Mutating a nanobody against a gamma-glutamylcyclotransferase family protein

The target was a gamma-glutamylcyclotransferase family protein from Synechococcales.

Target sequence: MATSFEQIFVYGSLKSGRSAHHLLAGAQRQSDGWLDGVRMGRFEGYPMLWSGDQAIDGEVYRVDPALMAQLDAYEGVPNDYIRLQRQLRDGRQVWVYMHPSAGL

Starting nanobody, numbered sequentially along the chain: QVQLVESGGGLVQAGGSLRLSCAASGSISSINSMGWYRQAPGKQRELVAVITSTGKTGYADSVEGRSTISSDNAKNTVYLQLSSLKPEDTAVYYCNALLSNPENPNEYTGYWGQGTQVTVSS

This is the structural model for those sequences.
Amino acid sequence: MATSFEQIFVYGSLKSGRSAHHLLAGAQRQSDGWLDGVRMGRFEGYPMLWSGDQAIDGEVYRVDPALMAQLDAYEGVPNDYIRLQRQLRDGRQVWVYMHPSAGL
Amino acid sequence: QVQLVESGGGLVQAGGSLRLSCAASGSISSINSMGWYRQAPGKQRELVAVITSTGKTGYADSVEGRSTISSDNAKNTVYLQLSSLKPEDTAVYYCNALLSNPENPNEYTGYWGQGTQVTVSS
């Protein structure tokens, strides 16, 4: 099994300066990006993306499998959030934590 | 198979309130979350509110502070209390249930009700 880095797009508590950013300590930040086809809401008071017709900007980080597992646990995957692969406006493929309904 | 039956829609004056109900039946033990969406004519269906089987809740920004989703697990029913209603809240409101697949936990199946009309007059 080949281990490779993945990219994650963050838009809420994991962003630089936000309450959970420490979970990304040591992860390499990439260029910021725009994600289309979403709409912002709240889940238990935290930002949560849903399917929609808006766009948001966010931060992108390279993560290894161990960090990805930690982030999945933090986001309560799969019951609270699911992790979906999406394409940013600039063409990059990234993982995004969204409400499970976005996977329908 | 899950069946969802909405009720509680109707005509209401702006500033008024409504309580929508959604009763679930069938294979309900695998429901991960239930929620409410709405669709106005010519618009995309949009999220209103969700509630998980553990009682966690989420809301679209457009209804934050004007809506409360709740559940009565003994009746397998979720409720959406809408208050301070505005004409832009006029839509068909749909109940939704998301069922997780225990063999593929990131894979969800969605079930929808038939919808209940909410009309808010100015």
């Amino acid at each position: 099994m080949a281990t490779s880095f993945e990219q994650i797009f963050v838009y809420g508590s994991l962003k630089s300066g936000r309450s959970a950013h420490h979970l990304l300590a040591g992860a390499q930040r990439q260029s910021d990006g725009w994600l289309d086809g979403v709409r912002m809401g709240r889940f238990e008071g935290y930002p949560m993306l849903w399917s929609g017709d808006q766009a948001i900007d966010g931060e992108v980080y390279r993560v290894d499998p161990a960090l990805m597992a930690q982030l999945d646990a933090y986001e309560g995957v799969p019951n609270d959030y699911i992790r979906l692969q999406r394409q940013l406006r600039d063409g990059r493929q990234v993982w995004v934590y969204m409400h499970p309904s976005a996977g329908l | 198979q899950v069946q969802l039956v909405e009720s509680g829609g109707g005509l209401v004056q702006a500033g008024g309130s409504l309580r929508l109900s959604c009763a679930a039946s069938g294979s309900i033990s695998s429901i991960n979350s239930m929620g409410w969406y709405r669709q106005a004519p010519g618009k995309q269906r949009e999220l209103v509110a969700v509630i998980t089987s553990t009682g966690k809740t989420g809301y679209a920004d457009s209804v934050e502070g004007r809506s409360t989703i709740s559940s009565d697990n003994a009746k397998n029913t979720v409720y959406l209390q809408l208050s301070s209603l505005k004409p832009e809240d006029t839509a068909v409101y749909y109940c939704n249930a998301l069922l997780s697949n225990p063999e593929n936990p990131n894979e969800y199946t969605g079930y929808w009700g038939q919808g209940t009309q909410v009309t808010v007059s100015s």

Nothing was measured in the lab: the structures were predicted, and each effect was judged from the computed interface.

Round 1 paired Ser33→Gly in the binder's CDR1 with Lys56→Tyr in CDR2. Ser33 grazed target His99, while Lys56 lay against target Phe43, Glu44 and Asp80, forming a salt bridge with the aspartate. The variant was expected to be a far weaker binder than the starting design, which remained the baseline. It could not be placed reliably on the target. Losing the charge pair was a plausible cause, though neither mutation was tested alone.

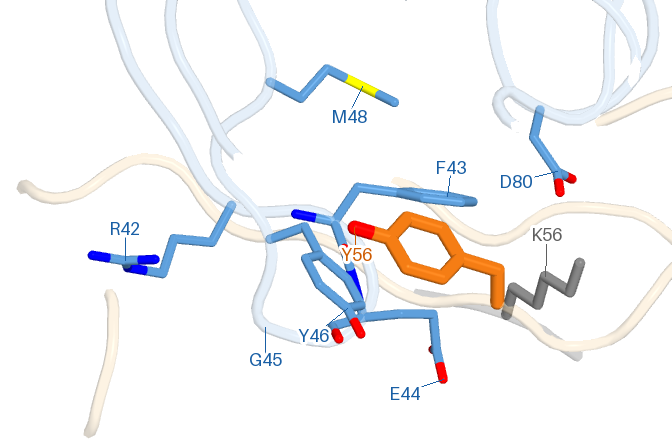
Lys56→Tyr laid onto the earlier pose, with the old side chain gray, the new one orange, and target residues including Phe43, Glu44 and Asp80 blue. Here and below, any dashes link polar atoms that lie close in one sampled model; the text follows the consensus of the predictions, so the two can differ.

Round 2 made Gly58→Trp in CDR2, where the glycine lightly touched target Arg42 and Phe43. A much weaker binder was predicted, and the mutation was dropped. No dependable binding arrangement emerged, suggesting that this spot needed the small size or backbone freedom of glycine.

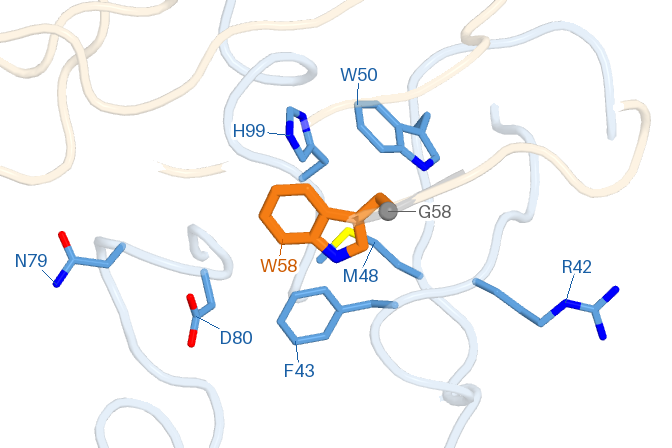
Gly58→Trp with target Arg42, Phe43, Met48 and Trp50.

Round 3 combined Leu98→Thr and Gly110→Asn in CDR3. Leu98 rested on target Pro100, Ser101 and Leu104, and Gly110 just reached that same leucine. The pair was expected to give a weaker binder and was not kept. Thr98 only skimmed target Ser101 and Leu104. Binder Asn110, Tyr37 and Trp112 settled against target Leu104, and the hydrogen bond from Tyr37 shifted to the backbone of target Ser101. These gains may not have made up for the nonpolar packing lost at binder position 98.

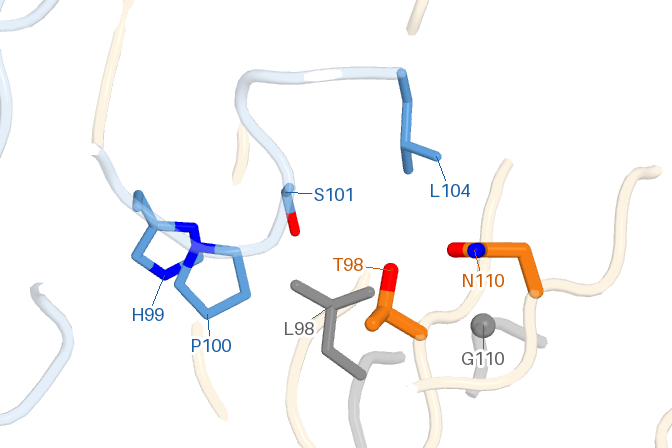
Leu98→Thr and Gly110→Asn with target Pro100, Ser101 and Leu104.

Round 4 introduced Asn106→Met in CDR3, where the asparagine made only glancing contact with target Val77, Pro78 and Ile82. This design was expected to be a stronger binder and became the baseline. Methionine fitted against target Val77, Ile82 and Arg83. Its flexible, nonpolar side chain probably covered this largely hydrophobic patch better than a short polar amide.

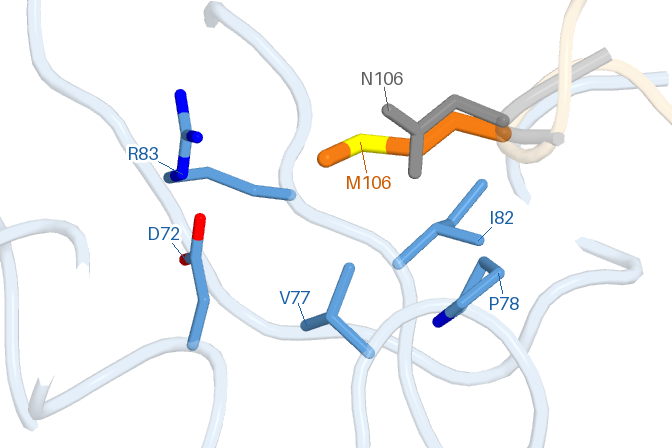
Asn106→Met with target Val77, Ile82 and Arg83.

Round 5 tried Gly58→Pro, replacing the CDR2 glycine that brushed target Arg42 and Phe43. The prediction was for a far weaker binder, so glycine stayed. The model found no convincing placement. Proline, like tryptophan, adds bulk and restricts the backbone, and either effect could have disturbed the fit.

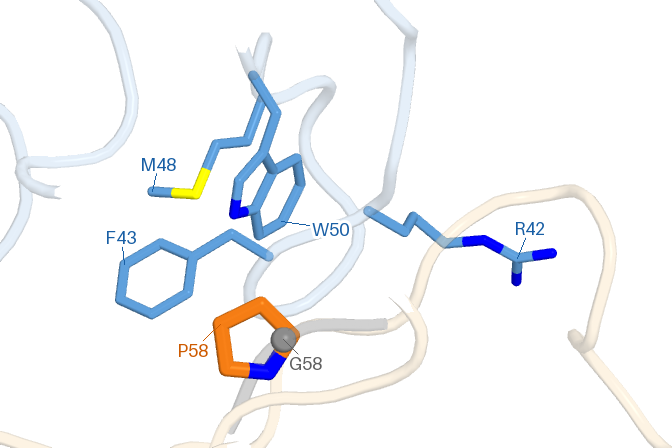
Gly58→Pro with target Arg42, Phe43, Met48 and Trp50.

Round 6 joined Asn32→Pro in CDR1 with Tyr108→His in CDR3. Asn32 hydrogen-bonded to the backbone of target Asn79. Tyr108 did the same with target Pro78 and leaned on target Ile82 and Pro100. Together they were expected to make a stronger binder, and both entered the baseline. Pro32 had no lasting target contact, and His108 kept only the packing on target Pro100. Meanwhile, binder Ala60 took over from binder Val50 in touching target Trp50. These changes, mostly losses, did not explain the gain.

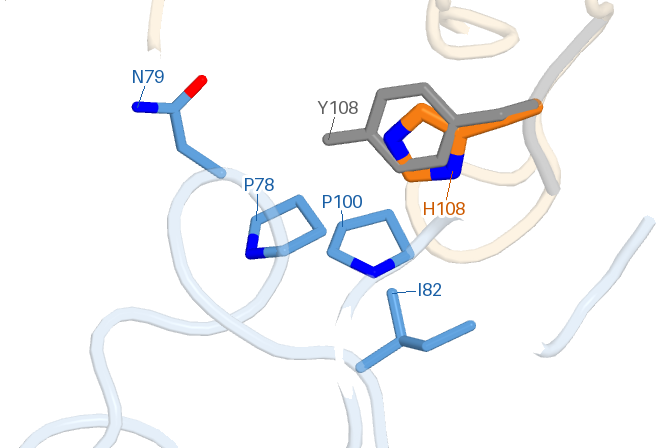
Tyr108→His with target Pro78, Asn79, Ile82 and Pro100.

Round 7 made Val50→Trp in the binder's CDR2, where valine sat against target His99. The variant was expected to bind about as well as the baseline and was set aside. The large ring reached target Phe43, Met48 and Trp50 as well as His99. This aromatic-rich surface apparently had room for it, but broader contact alone brought no clear benefit.

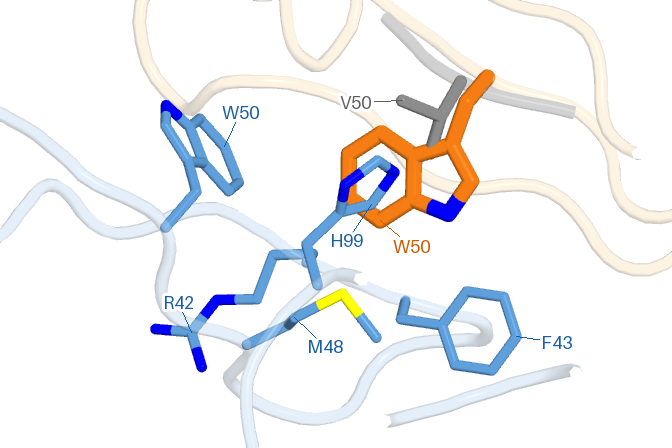
Binder Val50→Trp with target Phe43, Met48, Trp50 and His99.

Round 8 changed the same valine, still against target His99, with Val50→Gly. A far weaker binder was expected, and the baseline stood. Glycine made no persistent contact with the target, suggesting that the position needed a side chain to fill space at the interface or support the nanobody's own strand.

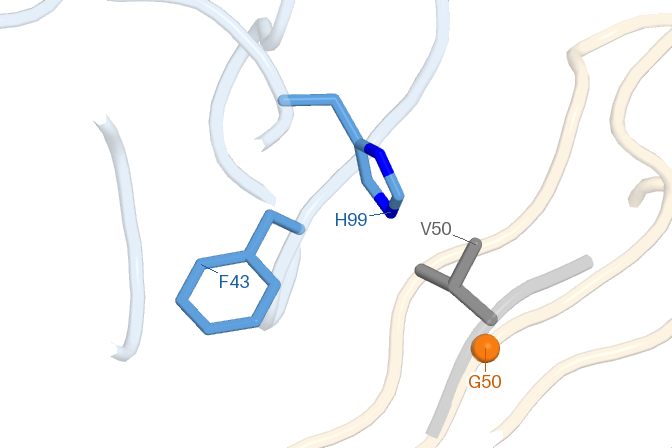
Val50→Gly with target Phe43 and His99.

Round 9 reversed a CDR3 charge with Glu103→Arg, at a residue with no regular partner on the target. Predicted binding was essentially unchanged, and glutamate was retained. Arginine found no partner either, which probably explained why the charge mattered little.

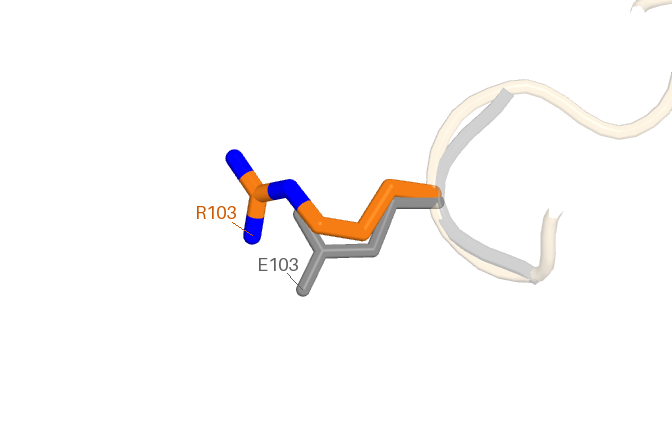
Glu103→Arg, with no target residue near enough to draw.

Round 10 combined Ser53→Asp and Lys56→Ser in CDR2 with Met106→Ala in CDR3. Ser53 grazed target Asn79, Lys56 lay along target Phe43 and Glu44 while pairing with Asp80, and Met106 covered target Val77, Ile82 and Arg83. The variant was expected to be a much weaker binder and was discarded. Its position on the target was uncertain. Shortening two contacting side chains and adding a negative charge near target Asp80 could each have contributed.

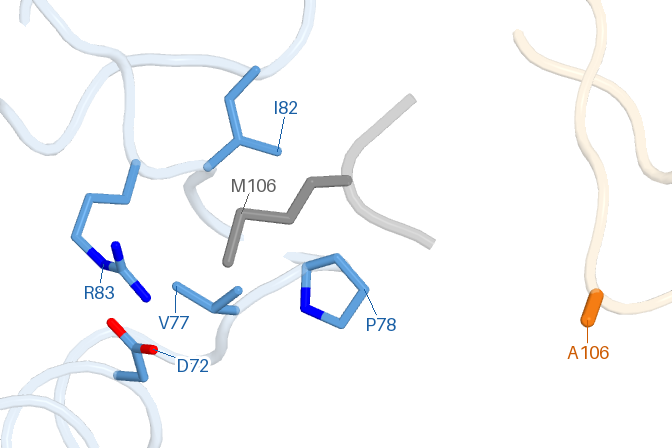
Met106→Ala laid onto the earlier pose, with target Val77, Ile82 and Arg83.

Round 11 tested Leu98→Ile, at the CDR3 residue resting on target Pro100, Ser101 and Leu104. This was predicted to yield a far weaker binder, so leucine stayed. Isoleucine touched the same residues, leaving the drop unexplained by contacts. Both it and the threonine of round 3 branch next to the backbone, a shape that may have suited the site poorly.

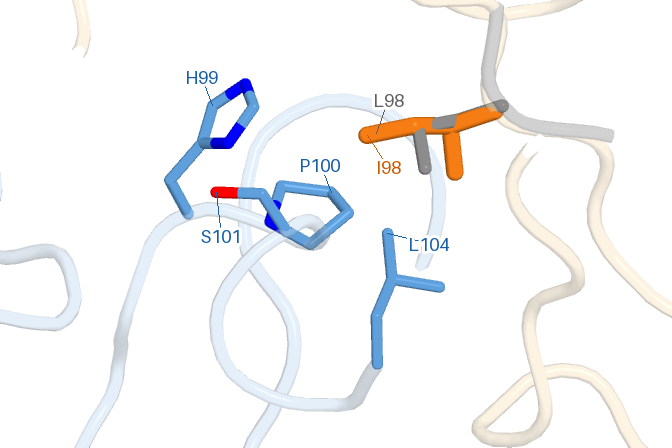
Leu98→Ile with target Pro100, Ser101 and Leu104.

Round 12 paired Met106→Phe with Glu107→Arg in CDR3. Met106 lay on target Val77, Ile82 and Arg83, whereas Glu107 had no stable contact. The expected result was a weaker binder, and neither mutation was kept. Phe106 held on to target Val77 and Arg83 but lost Ile82, and Arg107 just brushed target Gly103. A rigid ring may have followed the patch less closely than methionine, although the charge reversal could also have mattered.

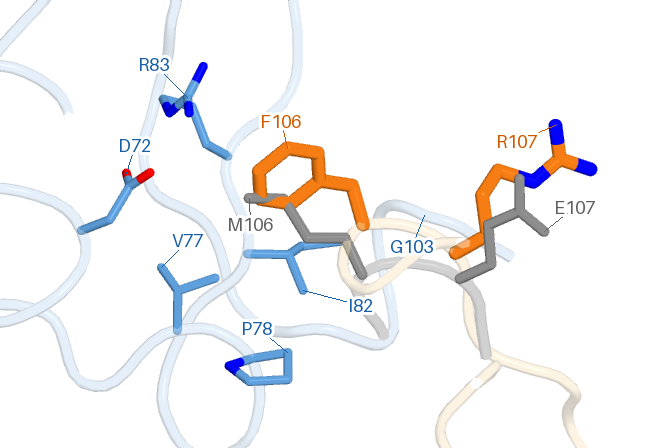
Met106→Phe and Glu107→Arg with target Val77, Ile82, Arg83 and Gly103.

Round 13 brought together Pro32→Asn in CDR1, Val50→Trp in CDR2 and Ser100→Val in CDR3. Of the old residues, only Val50 touched the target consistently, at His99. The combination was expected to be a stronger binder and became the baseline. The restored Asn32 nestled against target Asn79, hydrogen-bonding to its backbone and side chain. Binder Trp50 spanned target Phe43, Met48, Trp50 and His99, and binder Val100 met target Pro78, while binder Leu98 lost its packing on target Ser101. Since tryptophan alone had been neutral, the gain probably involved one or both of the other mutations, perhaps in concert with it.

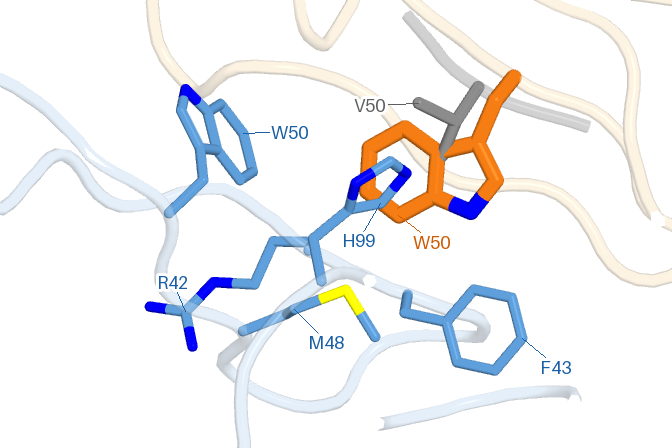
Binder Val50→Trp with target Arg42, Phe43, Met48, Trp50 and His99.

Round 14 made Lys56→Arg and Tyr59→Phe in CDR2. Lys56 contacted target Phe43 and Glu44 and paired with Asp80, while Tyr59 shared a backbone-to-backbone hydrogen bond with target Arg42. The variant was expected to be a comparable binder, and the baseline was unchanged. All these interactions survived, presumably because arginine kept the positive charge and the backbone bond did not need tyrosine's hydroxyl.

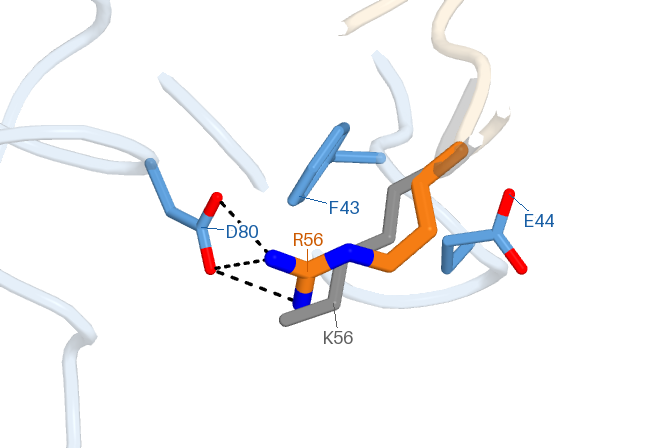
Lys56→Arg with target Phe43, Glu44 and Asp80.

Round 15 combined Thr57→Pro and Tyr59→Asp in CDR2 with Thr109→Ala in CDR3. Thr57 hydrogen-bonded to target Glu44 through backbone and side chain, Tyr59 bonded to the backbone of target Arg42, and Thr109 skimmed target Leu104. Expected binding stayed about level, and the mutations were not adopted. Pro57 lost the hydrogen bonds and only grazed target Phe43 and Glu44, while Asp59 and Ala109 preserved the earlier contacts. Binder Asp61 and His108 gained packing on target Met40 and Pro78, respectively, and binder Glu64 lost its contact with target Arg42. Gains and losses may have roughly cancelled.

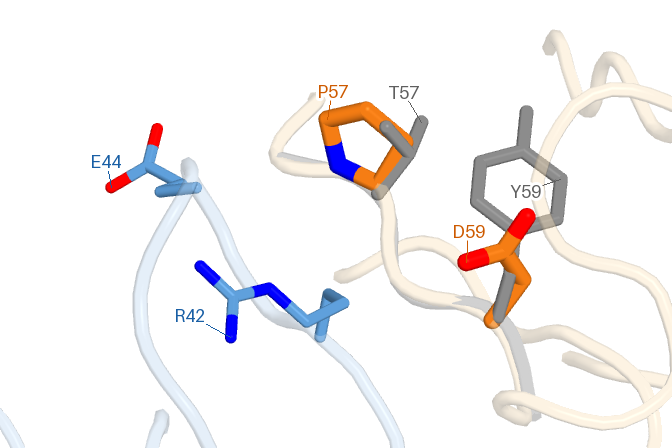
Thr57→Pro and Tyr59→Asp with target Arg42 and Glu44.

Round 16 tried Trp50→Arg in the binder's CDR2, replacing the ring that covered target Phe43, Met48, Trp50 and His99. The model pointed to a far weaker binder, so tryptophan remained. No trustworthy complex emerged, possibly because burying a charge against this mostly nonpolar surface was costly.

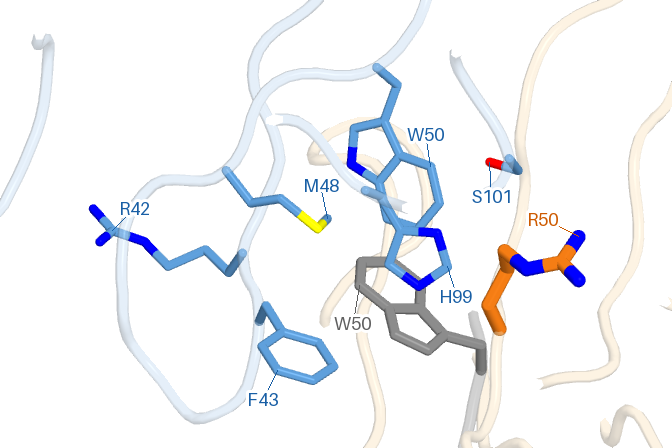
Binder Trp50→Arg with target Phe43, Met48, Trp50 and His99.

Round 17 combined the binder's Trp50→Tyr and Tyr59→Pro in CDR2 with Leu98→Ile in CDR3. The tryptophan covered the patch around target Phe43 and His99, Tyr59 bonded to the backbone of target Arg42, and Leu98 rested on target Pro100 and Leu104. This variant was expected to be a much weaker binder and was rejected. It had no reliable placement. Isoleucine had already been damaging alone, and proline lacks the amide hydrogen that the backbone pairing may have required, so tyrosine's own effect remained unknown.

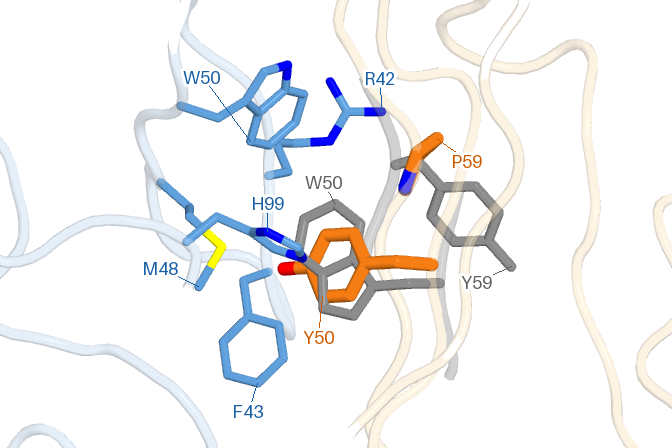
Binder Trp50→Tyr and Tyr59→Pro with target Arg42, Phe43, Met48, Trp50 and His99.

The best design overall came from round 13 and was expected to be a far stronger binder than the start, with a confidently predicted interface. It carried Val50→Trp, Ser100→Val, Asn106→Met and Tyr108→His.

Final sequence: QVQLVESGGGLVQAGGSLRLSCAASGSISSINSMGWYRQAPGKQRELVAWITSTGKTGYADSVEGRSTISSDNAKNTVYLQLSSLKPEDTAVYYCNALLVNPENPMEHTGYWGQGTQVTVSS

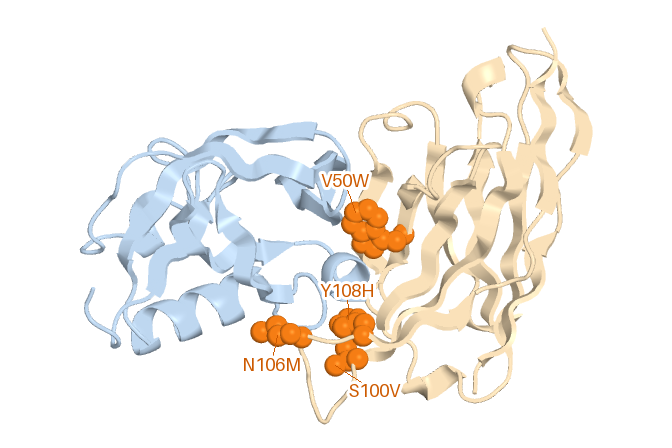
The final complex, with the target pale blue, the binder pale orange, and side chains that differ from the start as orange spheres.

In the binder's CDR2, the predictions favored a nonpolar side chain at position 50, either valine against target His99 or tryptophan reaching on to target Phe43, Met48 and Trp50. They also favored glycine at binder position 58 and were consistent with a need for lysine or arginine at 56, opposite target Asp80. Binder position 59 held target Arg42 through its backbone and accepted phenylalanine or aspartate alongside other mutations.

In CDR3, the predictions favored leucine at 98 against target Pro100 and Leu104, and flexible, hydrophobic methionine at 106 against target Val77, Ile82 and Arg83. Binder Val100 and His108, with Asn32 from CDR1, engaged the target's Pro78 and Asn79 loop, though their benefit was seen only in combinations. On the binder, the predictions argued against glycine or arginine at 50, tryptophan or proline at 58, and branching next to the backbone at 98. Less certainly, they also disfavored removing the charge at 56, placing proline at 59, or using alanine or phenylalanine at 106.